# Fitting a minibinder to a short-chain dehydrogenase

The starting design is a three-helix, 65-residue minibinder that lays its third helix across loops and helices of a short-chain dehydrogenase from Actinomycetes.

Starting binder: SDEETEKELNEAIARFEAAPASEEKFEDMIEAHQEFAEDLTQEEAQLVLFFLLNIYSKQQDELAQ

Target: MRVLITGGAKELGRAFSEAVGAQGHRLVITGRDERALACAGRELTARGIDVETHVADLGDPHATPKLIESLGPVDVLVNNGALGGPVGPTWEVDENEWWRTFEVNLRGLAFATNAAIRTMTSGRIVNVVSNAGVHRWPLLSAYSVSKAAVLKLGENLAVELKHRPIAVLSYDPGMVDVGLMGRGCRTTPADDHGQRVARWAKSQREQGRFTPVEQSARVLARIVDGEFDDRSGGLVTADD

In silico complex, binder last:
């Protein structure tokens, strides 16, 4: 299958790209960082994965849709690219950064999804979300509200698509510690500050407080293969 | 010091996870995070906050009692 993964070059998206590519699918990965894309493309190709890389900013409402139109139909769209948004009480954060979070996490996702559905014969849309879209996450209102909106969109799209062989799954990958890692292309080790967060995160991981990245990526890859199509409109977690 | 703020953060997490959870204990975690994250990048500080909010979300049913 041809699988498009937004934000597929870095962090959790890179782990998704590795797992999906290892199943023999043809990857298209997008992101804003041209260097990270080039590096991910080389490393994935070195693993024997068929991959294309394309620079596309989800904040530009036309970039990903134009790419999808030029590629032709994809079998699976994984909407993984997102921003964490500004931190603080909602009325105190930068309103432009607050709104930009929605431009990336909601509008970028929705417009990419629309473009994919218009040409998709069969397959699935996978929306990477968070328990922030389900539970209260104070101090991160742009992030949490955007993820709740994506969850609702997935529910409604599944009903709208009931007569087409297209499933829509929301996926909560769990709390995965990949934000500090860029394999293969990382420069020398960070100073004491970089080591602080990495050491702290390792201690929390050893206490079982993070979802293992391999577990999270494996479940995502099973969704891509269609194992959860009977749950279209629903939410899958890394514990499934 | 960096070691002291890390220790304070870990102790605040442990206190919040110890029963009974409370909004006051959650506020202590946020304060400890602010001190731990003072010299971190925005992305690193946000990662730590995401972790704390994930812990908070797991305790929300208990706090509703």
């Amino acid at each position: 299958m041809r699988v498009l993964i937004t934000g597929g070059a870095k962090e959790l998206g890179r782990a998704f790209s590795e797992a999906v590519g290892a199943q023999g699918h043809r990857l298209v990965i997008t992101g804003r960082d041209e260097r990270a894309l080039a590096c991910a493309g080389r490393e994935l190709t070195a693993r024997g994965i068929d991959v294309e890389t394309h620079v596309a900013d989800l904040g530009d409402p036309h970039a990903t849709p134009k790419l999808i139109e030029s590629l032709g139909p994809v079998d699976v769209l994984v909407n993984n690219g997102a921003l964490g948004g500004p931190v603080g009480p909602t009325w105190e954060v930068d309103e432009n950064e607050w709104w930009r979070t929605f431009e990336v996490n909601l509008r970028g996702l929705a417009f990419a999804t629309n473009a994919a559905i218009r040409t998709m014969t069969s397959g699935r849309i996978v929306n990477v979300v968070s328990n922030a879209g389900v539970h209260r996450w104070p101090l991160l209102s742009a992030y949490s509200v955007s993820k709740a909106a994506v969850l609702k969109l997935g529910e409604n799209l599944a009903v709208e698509l009931k007569h087409r062989p297209i499933a829509v799954l929301s996926y909560d990958p769990g709390m995965v510690d990949v934000g500090l890692m860029g394999r293969g292309c990382r420069t020398t080790p960070a100073d004491d500050h970089g080591q602080r967060v990495a050491r702290w995160a390792k201690s929390q991981r050893e206490q079982g407080r993070f979802t293992p990245v391999e577990q999270s990526a494996r479940v995502l890859a099973r969704i891509v293969d269609g194992e959860f199509d009977d749950r279209s409109g629903g939410l899958v977690t890394a514990d499934d | 010091s960096d070691e002291e703020t890390e220790k304070e953060l870990n102790e605040a997490i442990a206190r919040f996870e110890a029963a009974p959870a409370s909004e006051e204990k959650f506020e202590d975690m946020i304060e400890a995070h602010q001190e731990f994250a003072e010299d971190l990048t925005q992305e690193e500080a946000q990662l730590v906050l995401f972790f704390l909010l994930n812990i908070y979300s797991k305790q929300q049913d208990e706090l509703a009692q």

Mutations are always in the binder, and residues numbered above 65 are the target's. Helix 1 runs beside Arg196 and Trp200, helix 2 reaches Pro138 and Leu139, and helix 3 sets Phe50 and Phe51 against Met175 and nearby aromatics.

All structures and outcomes here are model predictions, so experiments might disagree. Each mutant is built on and compared with the incumbent, the best design so far.

## Polar contacts and the Val87 loop

What do L40W and N54M do together?

Result: They are predicted to weaken binding greatly. Leu40 rests on target Val197, whereas the bulkier Trp40 only grazes His193. Met54 adds contact with Trp137 but gives up the hydrogen bond to Asn131.

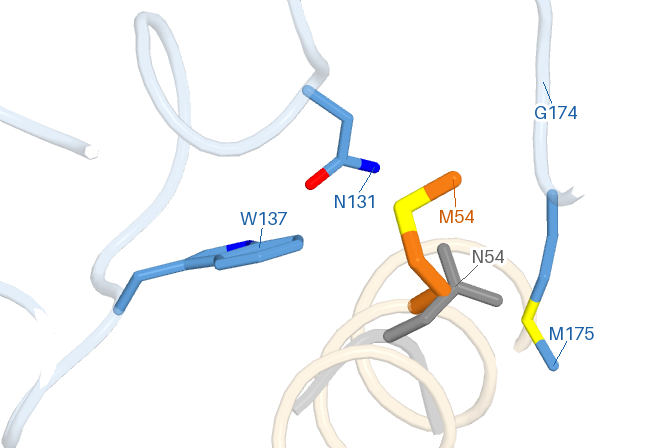
N54M beside Asn131, Trp137 and Met175, with the old side chain gray, the new one orange and target residues blue. Here and below, any dashes link polar atoms that lie close in one sampled model; some don't hold up in repeat predictions, and the text doesn't count them.

How does the mutant with I13F and Q46L fare?

Result: It is predicted to be strongly deleterious. Phe13 settles against target Gln204 and Arg209, and Leu46 reaches Leu140. Leucine's side chain cannot replace glutamine's hydrogen bond to the Gly85 backbone, a loss that may outweigh the added packing.

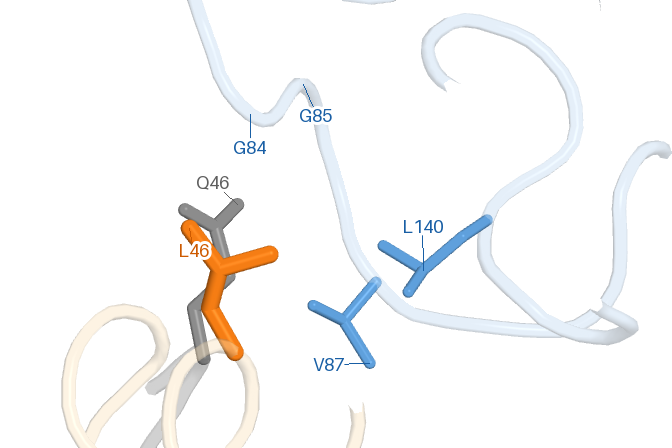
Q46L with target Gly84, Gly85, Val87 and Leu140.

What follows from N10H and E44N?

Result: A large destabilization of the complex is predicted. In the incumbent, Asn10 hydrogen-bonds to target Trp200 and Gln204, and Glu44 lies against Val197. The mutant cannot be placed reliably, so its contacts offer no explanation.

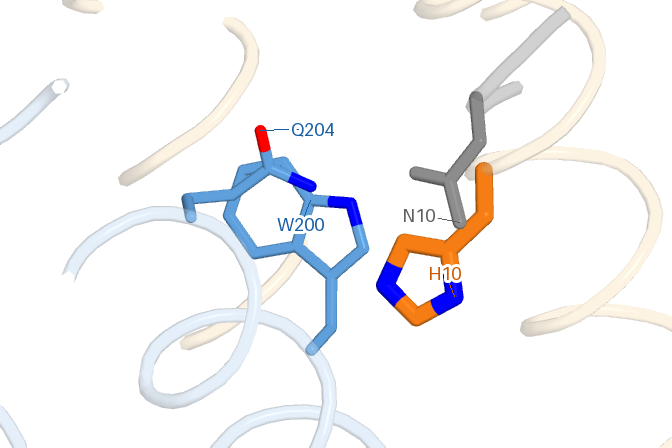
N10H overlaid on the earlier pose, near target Trp200 and Gln204.

What happens with D2S and H33F?

Result: This pair is predicted to strengthen binding, and the mutant becomes the incumbent. Ser2 forfeits a salt bridge to target Arg196 but keeps the backbone hydrogen bond. His33 has no steady partner, while Phe33 meets Val87 and Leu139. Covering these hydrophobic side chains plausibly helps, though neither mutation is tested alone.

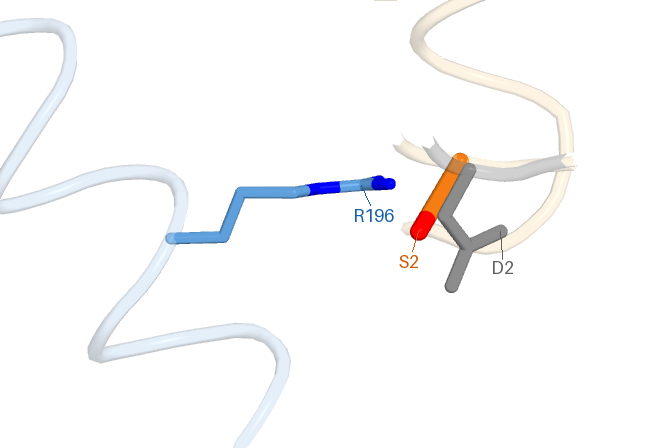
D2S at target Arg196, with the old binder overlaid on the new pose.

## Helix 3 along Trp137 and Asn131

How do I30N, F50Y, I55M and D61E combine?

Result: Much weaker binding is predicted. The binder shifts, Asn30 leaves target Pro138, and Tyr50 keeps Trp137 but trades Gly84, Leu140 and Tyr143 for Met175. Its hydroxyl may fit this largely nonpolar site poorly. Met55 finds no steady partner, and Glu61 still bonds to His135.

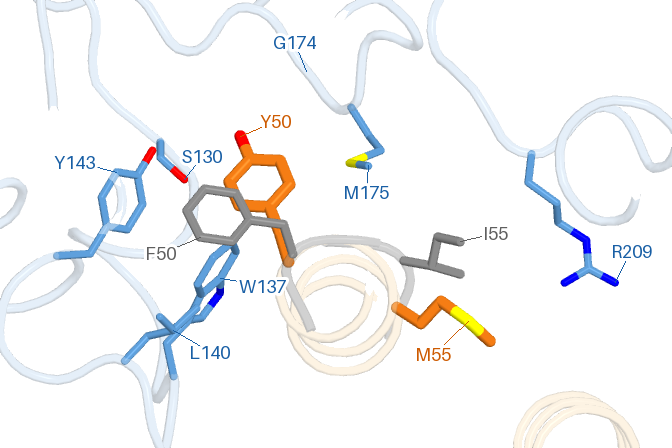
F50Y and I55M among target Trp137, Leu140, Tyr143, Met175 and Arg209.

What is the effect of Q46M with N54E?

Result: The pair is predicted to destabilize the complex. Met46 loses the hydrogen bond to the target's Gly85 backbone. Glu54 bonds to Asn131 but brings its negative charge near Asp172, which may repel it.

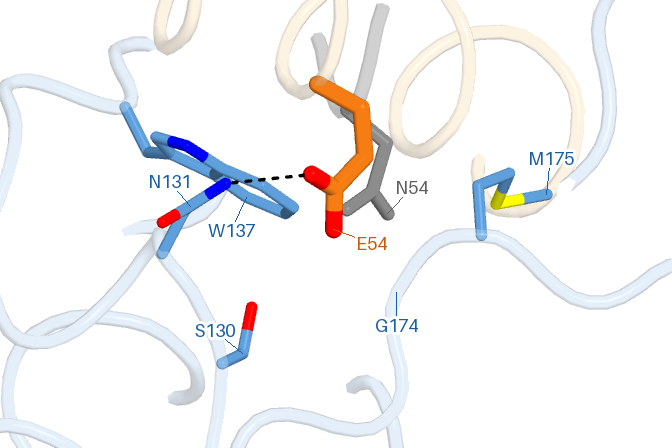
N54E near target Asn131, Trp137 and Met175.

What about K58V and A64V?

Result: They are predicted to be highly deleterious. Neither original residue touches the target steadily, and the mutant's placement is uncertain, so contacts do not explain this. Valine's branched side chain may unsettle helix 3.

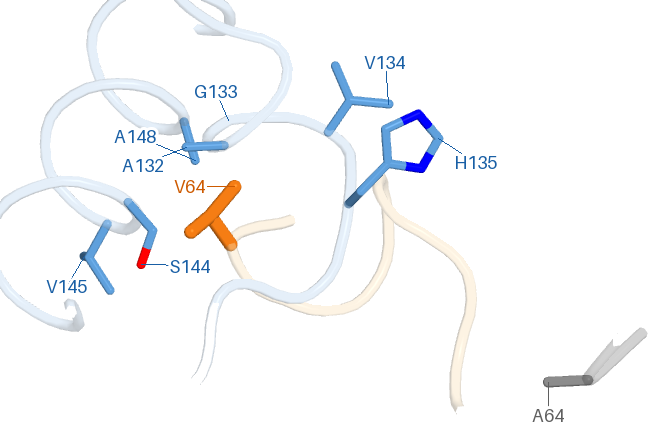
A64V overlaid on the earlier pose, with target Val134, His135 and Val145.

How does binding respond to S2E and F50S?

Result: It is predicted to weaken. Glu2 preserves serine's contacts with target Arg196. Ser50 retains Trp137 but loses Gly84, Leu140 and Tyr143, probably leaving a gap where the ring sits in the incumbent.

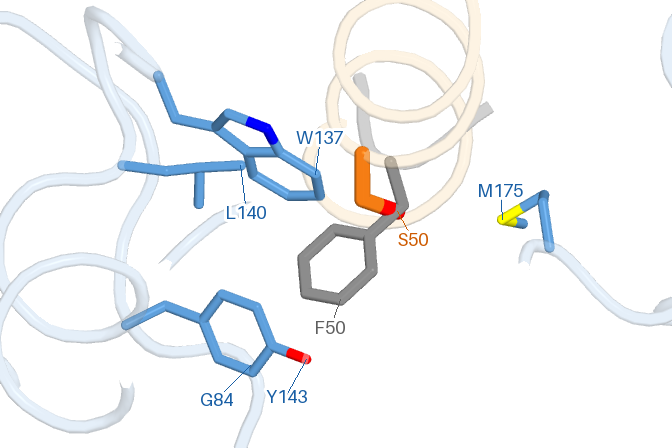
F50S among target Gly84, Trp137, Leu140 and Tyr143.

## The flanks at His135 and Arg196

What comes of D39T and D61N?

Result: The mutations are predicted to be beneficial, and both are carried forward. Loop residue Thr39 replaces a salt bridge to target Arg196 with a hydrogen bond. Asn61 keeps the bond to His135 and adds Asn131. An amide both donates and accepts hydrogen bonds, which may suit these partners, although its contribution is not isolated.

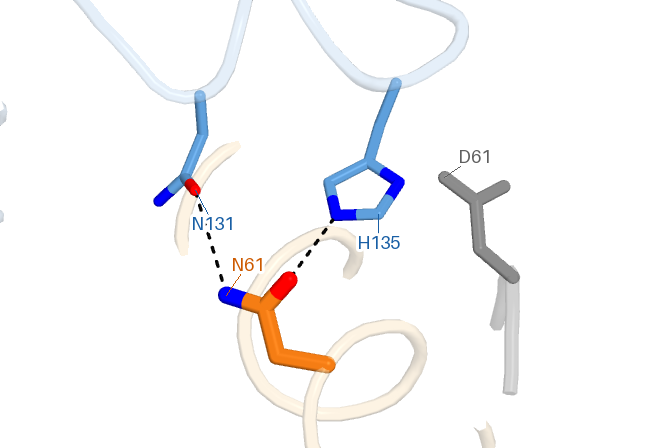
D61N with target Asn131 and His135, the old binder overlaid on the new pose.

Where do N10D and N61E lead?

Result: Binding is predicted to weaken sharply. Asp10 maintains the hydrogen bonds to target Trp200 and Gln204, while Glu61 bonds to His135 but loses Asn131. That loss, or the cost of shielding new charges from water, could be responsible.

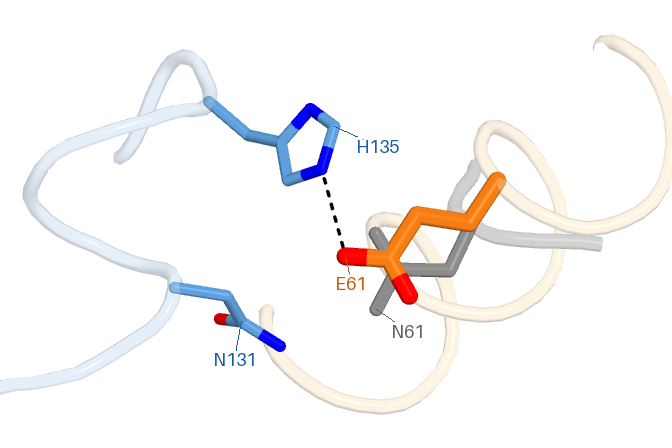
N61E beside target Asn131 and His135.

What if S2D and F33H restore the starting residues?

Result: The reversal is predicted to destabilize the complex greatly. Asp2 regains its salt bridge to target Arg196, but His33 lets go of Val87 and Leu139. This again suggests that the hydrophobic patch matters more than the charge pair.

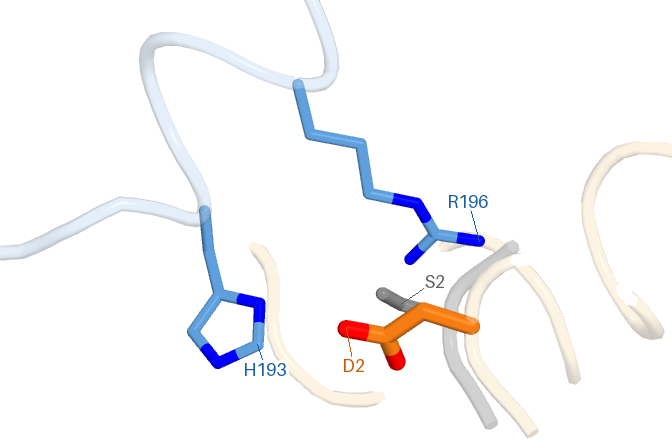
S2D near target His193 and Arg196, the old binder overlaid on the new pose.

## The surface around Met175 and Trp200

How do S2D, T39S, F51L and N54D fare?

Result: They are predicted to be deleterious. Asp2 and Ser39 lack the incumbent's hydrogen bonds to target Arg196. The smaller Leu51 stays on Trp200, Gln204 and Phe210 but loses Met175 and Arg209. Asp54 keeps the Asn131 bond while leaving Trp137.

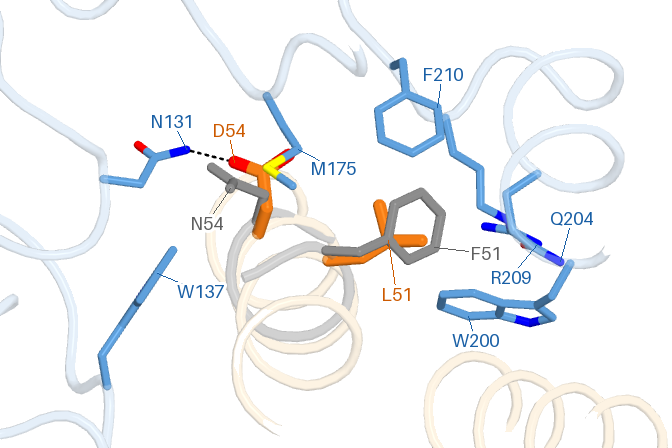
F51L and N54D with target Asn131, Met175, Trp200 and Phe210.

And S2D, L47F, F51L and N54D?

Result: This set is predicted to stabilize the complex, making the mutant the incumbent. Leu47 touches target Leu180 and Val197, whereas Phe47 spans Met175, Val197, Ala201 and Phe210. Leu51 retains Met175, Asp54 bonds to Asn131, and Asp2 forms its Arg196 salt bridge. The new ring may use room freed by the smaller Leu51, but this mutant also differs from the preceding one in keeping Thr39.

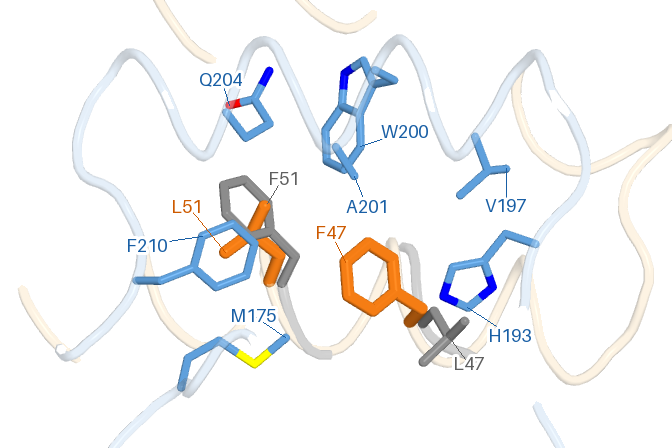
F51L and L47F among target Met175, Val197, Trp200, Ala201 and Phe210.

What do T5E and I55W change?

Result: Weaker binding is predicted. Glu5 gives up threonine's hydrogen bond to target Arg196 and only brushes Arg199. Trp55 lies against Arg209 as isoleucine does, so its bulk brings no new partner. Binder Asp54 also comes near the like-charged Asp172, a possible further cost.

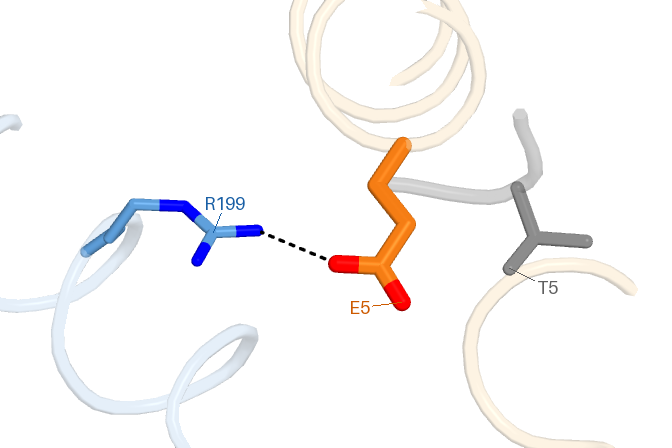
T5E near target Arg199, the old binder overlaid on the new pose.

How does the complex respond to N10W, F36W, L53V and S57Y?

Result: It is predicted to be severely destabilized. Trp10 exchanges a hydrogen bond to target Trp200 for packing, while Trp36 loses phenylalanine's hold on Arg196 and Trp200. Val53 no longer reaches Pro138, and Tyr57 bonds to the Arg136 backbone instead of Trp137. The larger rings may disrupt a close fit.

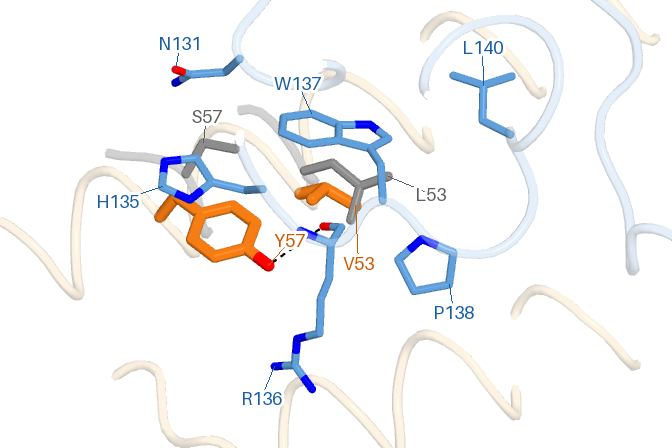
S57Y and L53V along target His135, Arg136, Trp137 and Pro138.

What is the outcome of D2E, F26I, F50L and L51V?

Result: The combination is predicted to weaken binding substantially. Glu2 lacks the salt bridge to target Arg196, while Ile26 still meets Pro138. Leu50 loses Gly84, and Val51 loses Met175 and Gln204, suggesting that smaller side chains underfill the centre.

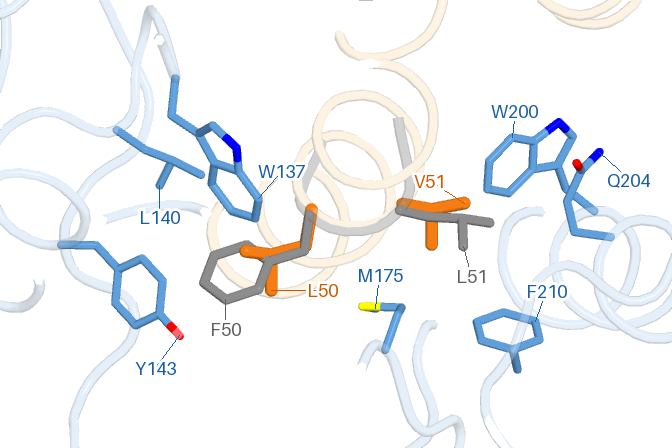
F50L and L51V with target Trp137, Tyr143, Met175 and Trp200.

What do F26I, Q42A, Q46R and F47V produce?

Result: A strongly deleterious effect is predicted. Ile26 and Arg46 preserve their positions' contacts, but Ala42 loses the hydrogen bond to the target's Val87 backbone. Val47 touches only Val197, probably leaving much of the hydrophobic site uncovered.

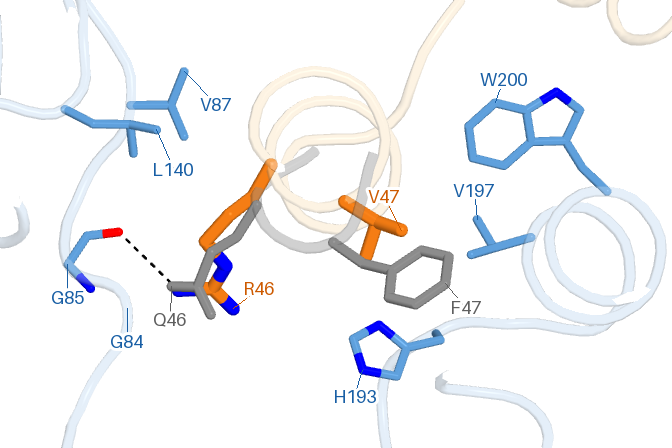
F47V and Q46R near target Gly85, Val87, Val197 and Trp200.

## The interface as a whole

The best design carries H33F, D39T, L47F, F51L, N54D and D61N, with Asp2 restored. It is predicted to bind much more strongly than the start, through a confidently modelled interface.

Final binder: SDEETEKELNEAIARFEAAPASEEKFEDMIEAFQEFAETLTQEEAQFVLFLLLDIYSKQQNELAQ

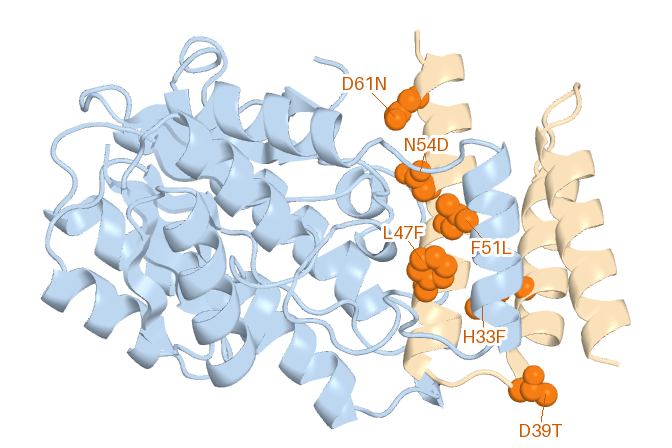
The final complex, with the target pale blue, the binder pale orange and side chains that differ from the start as orange spheres.

Because mutations come in groups, preferences at single positions are inferences. The predictions favor a well-filled hydrophobic centre on helix 3: Phe50 against target Trp137, Leu140 and Tyr143, and Phe47 paired with Leu51 around Met175 and Phe210. On helix 2, they favor Phe33 over Val87 and Leu139, and Phe36 against Arg196 and Trp200.

Around this centre, they favor well-matched polar groups: Gln42 and Gln46 for the target's loop backbone, Asn10 for Trp200, a short Asp54 for Asn131, and Asn61 for Asn131 and His135, with Asp2, Thr5 and Thr39 engaging Arg196. They disfavor combinations that shrink positions 47 or 50, make position 46 nonpolar, place glutamate at 54 or 61, or add tryptophan bulk at the expense of existing contacts.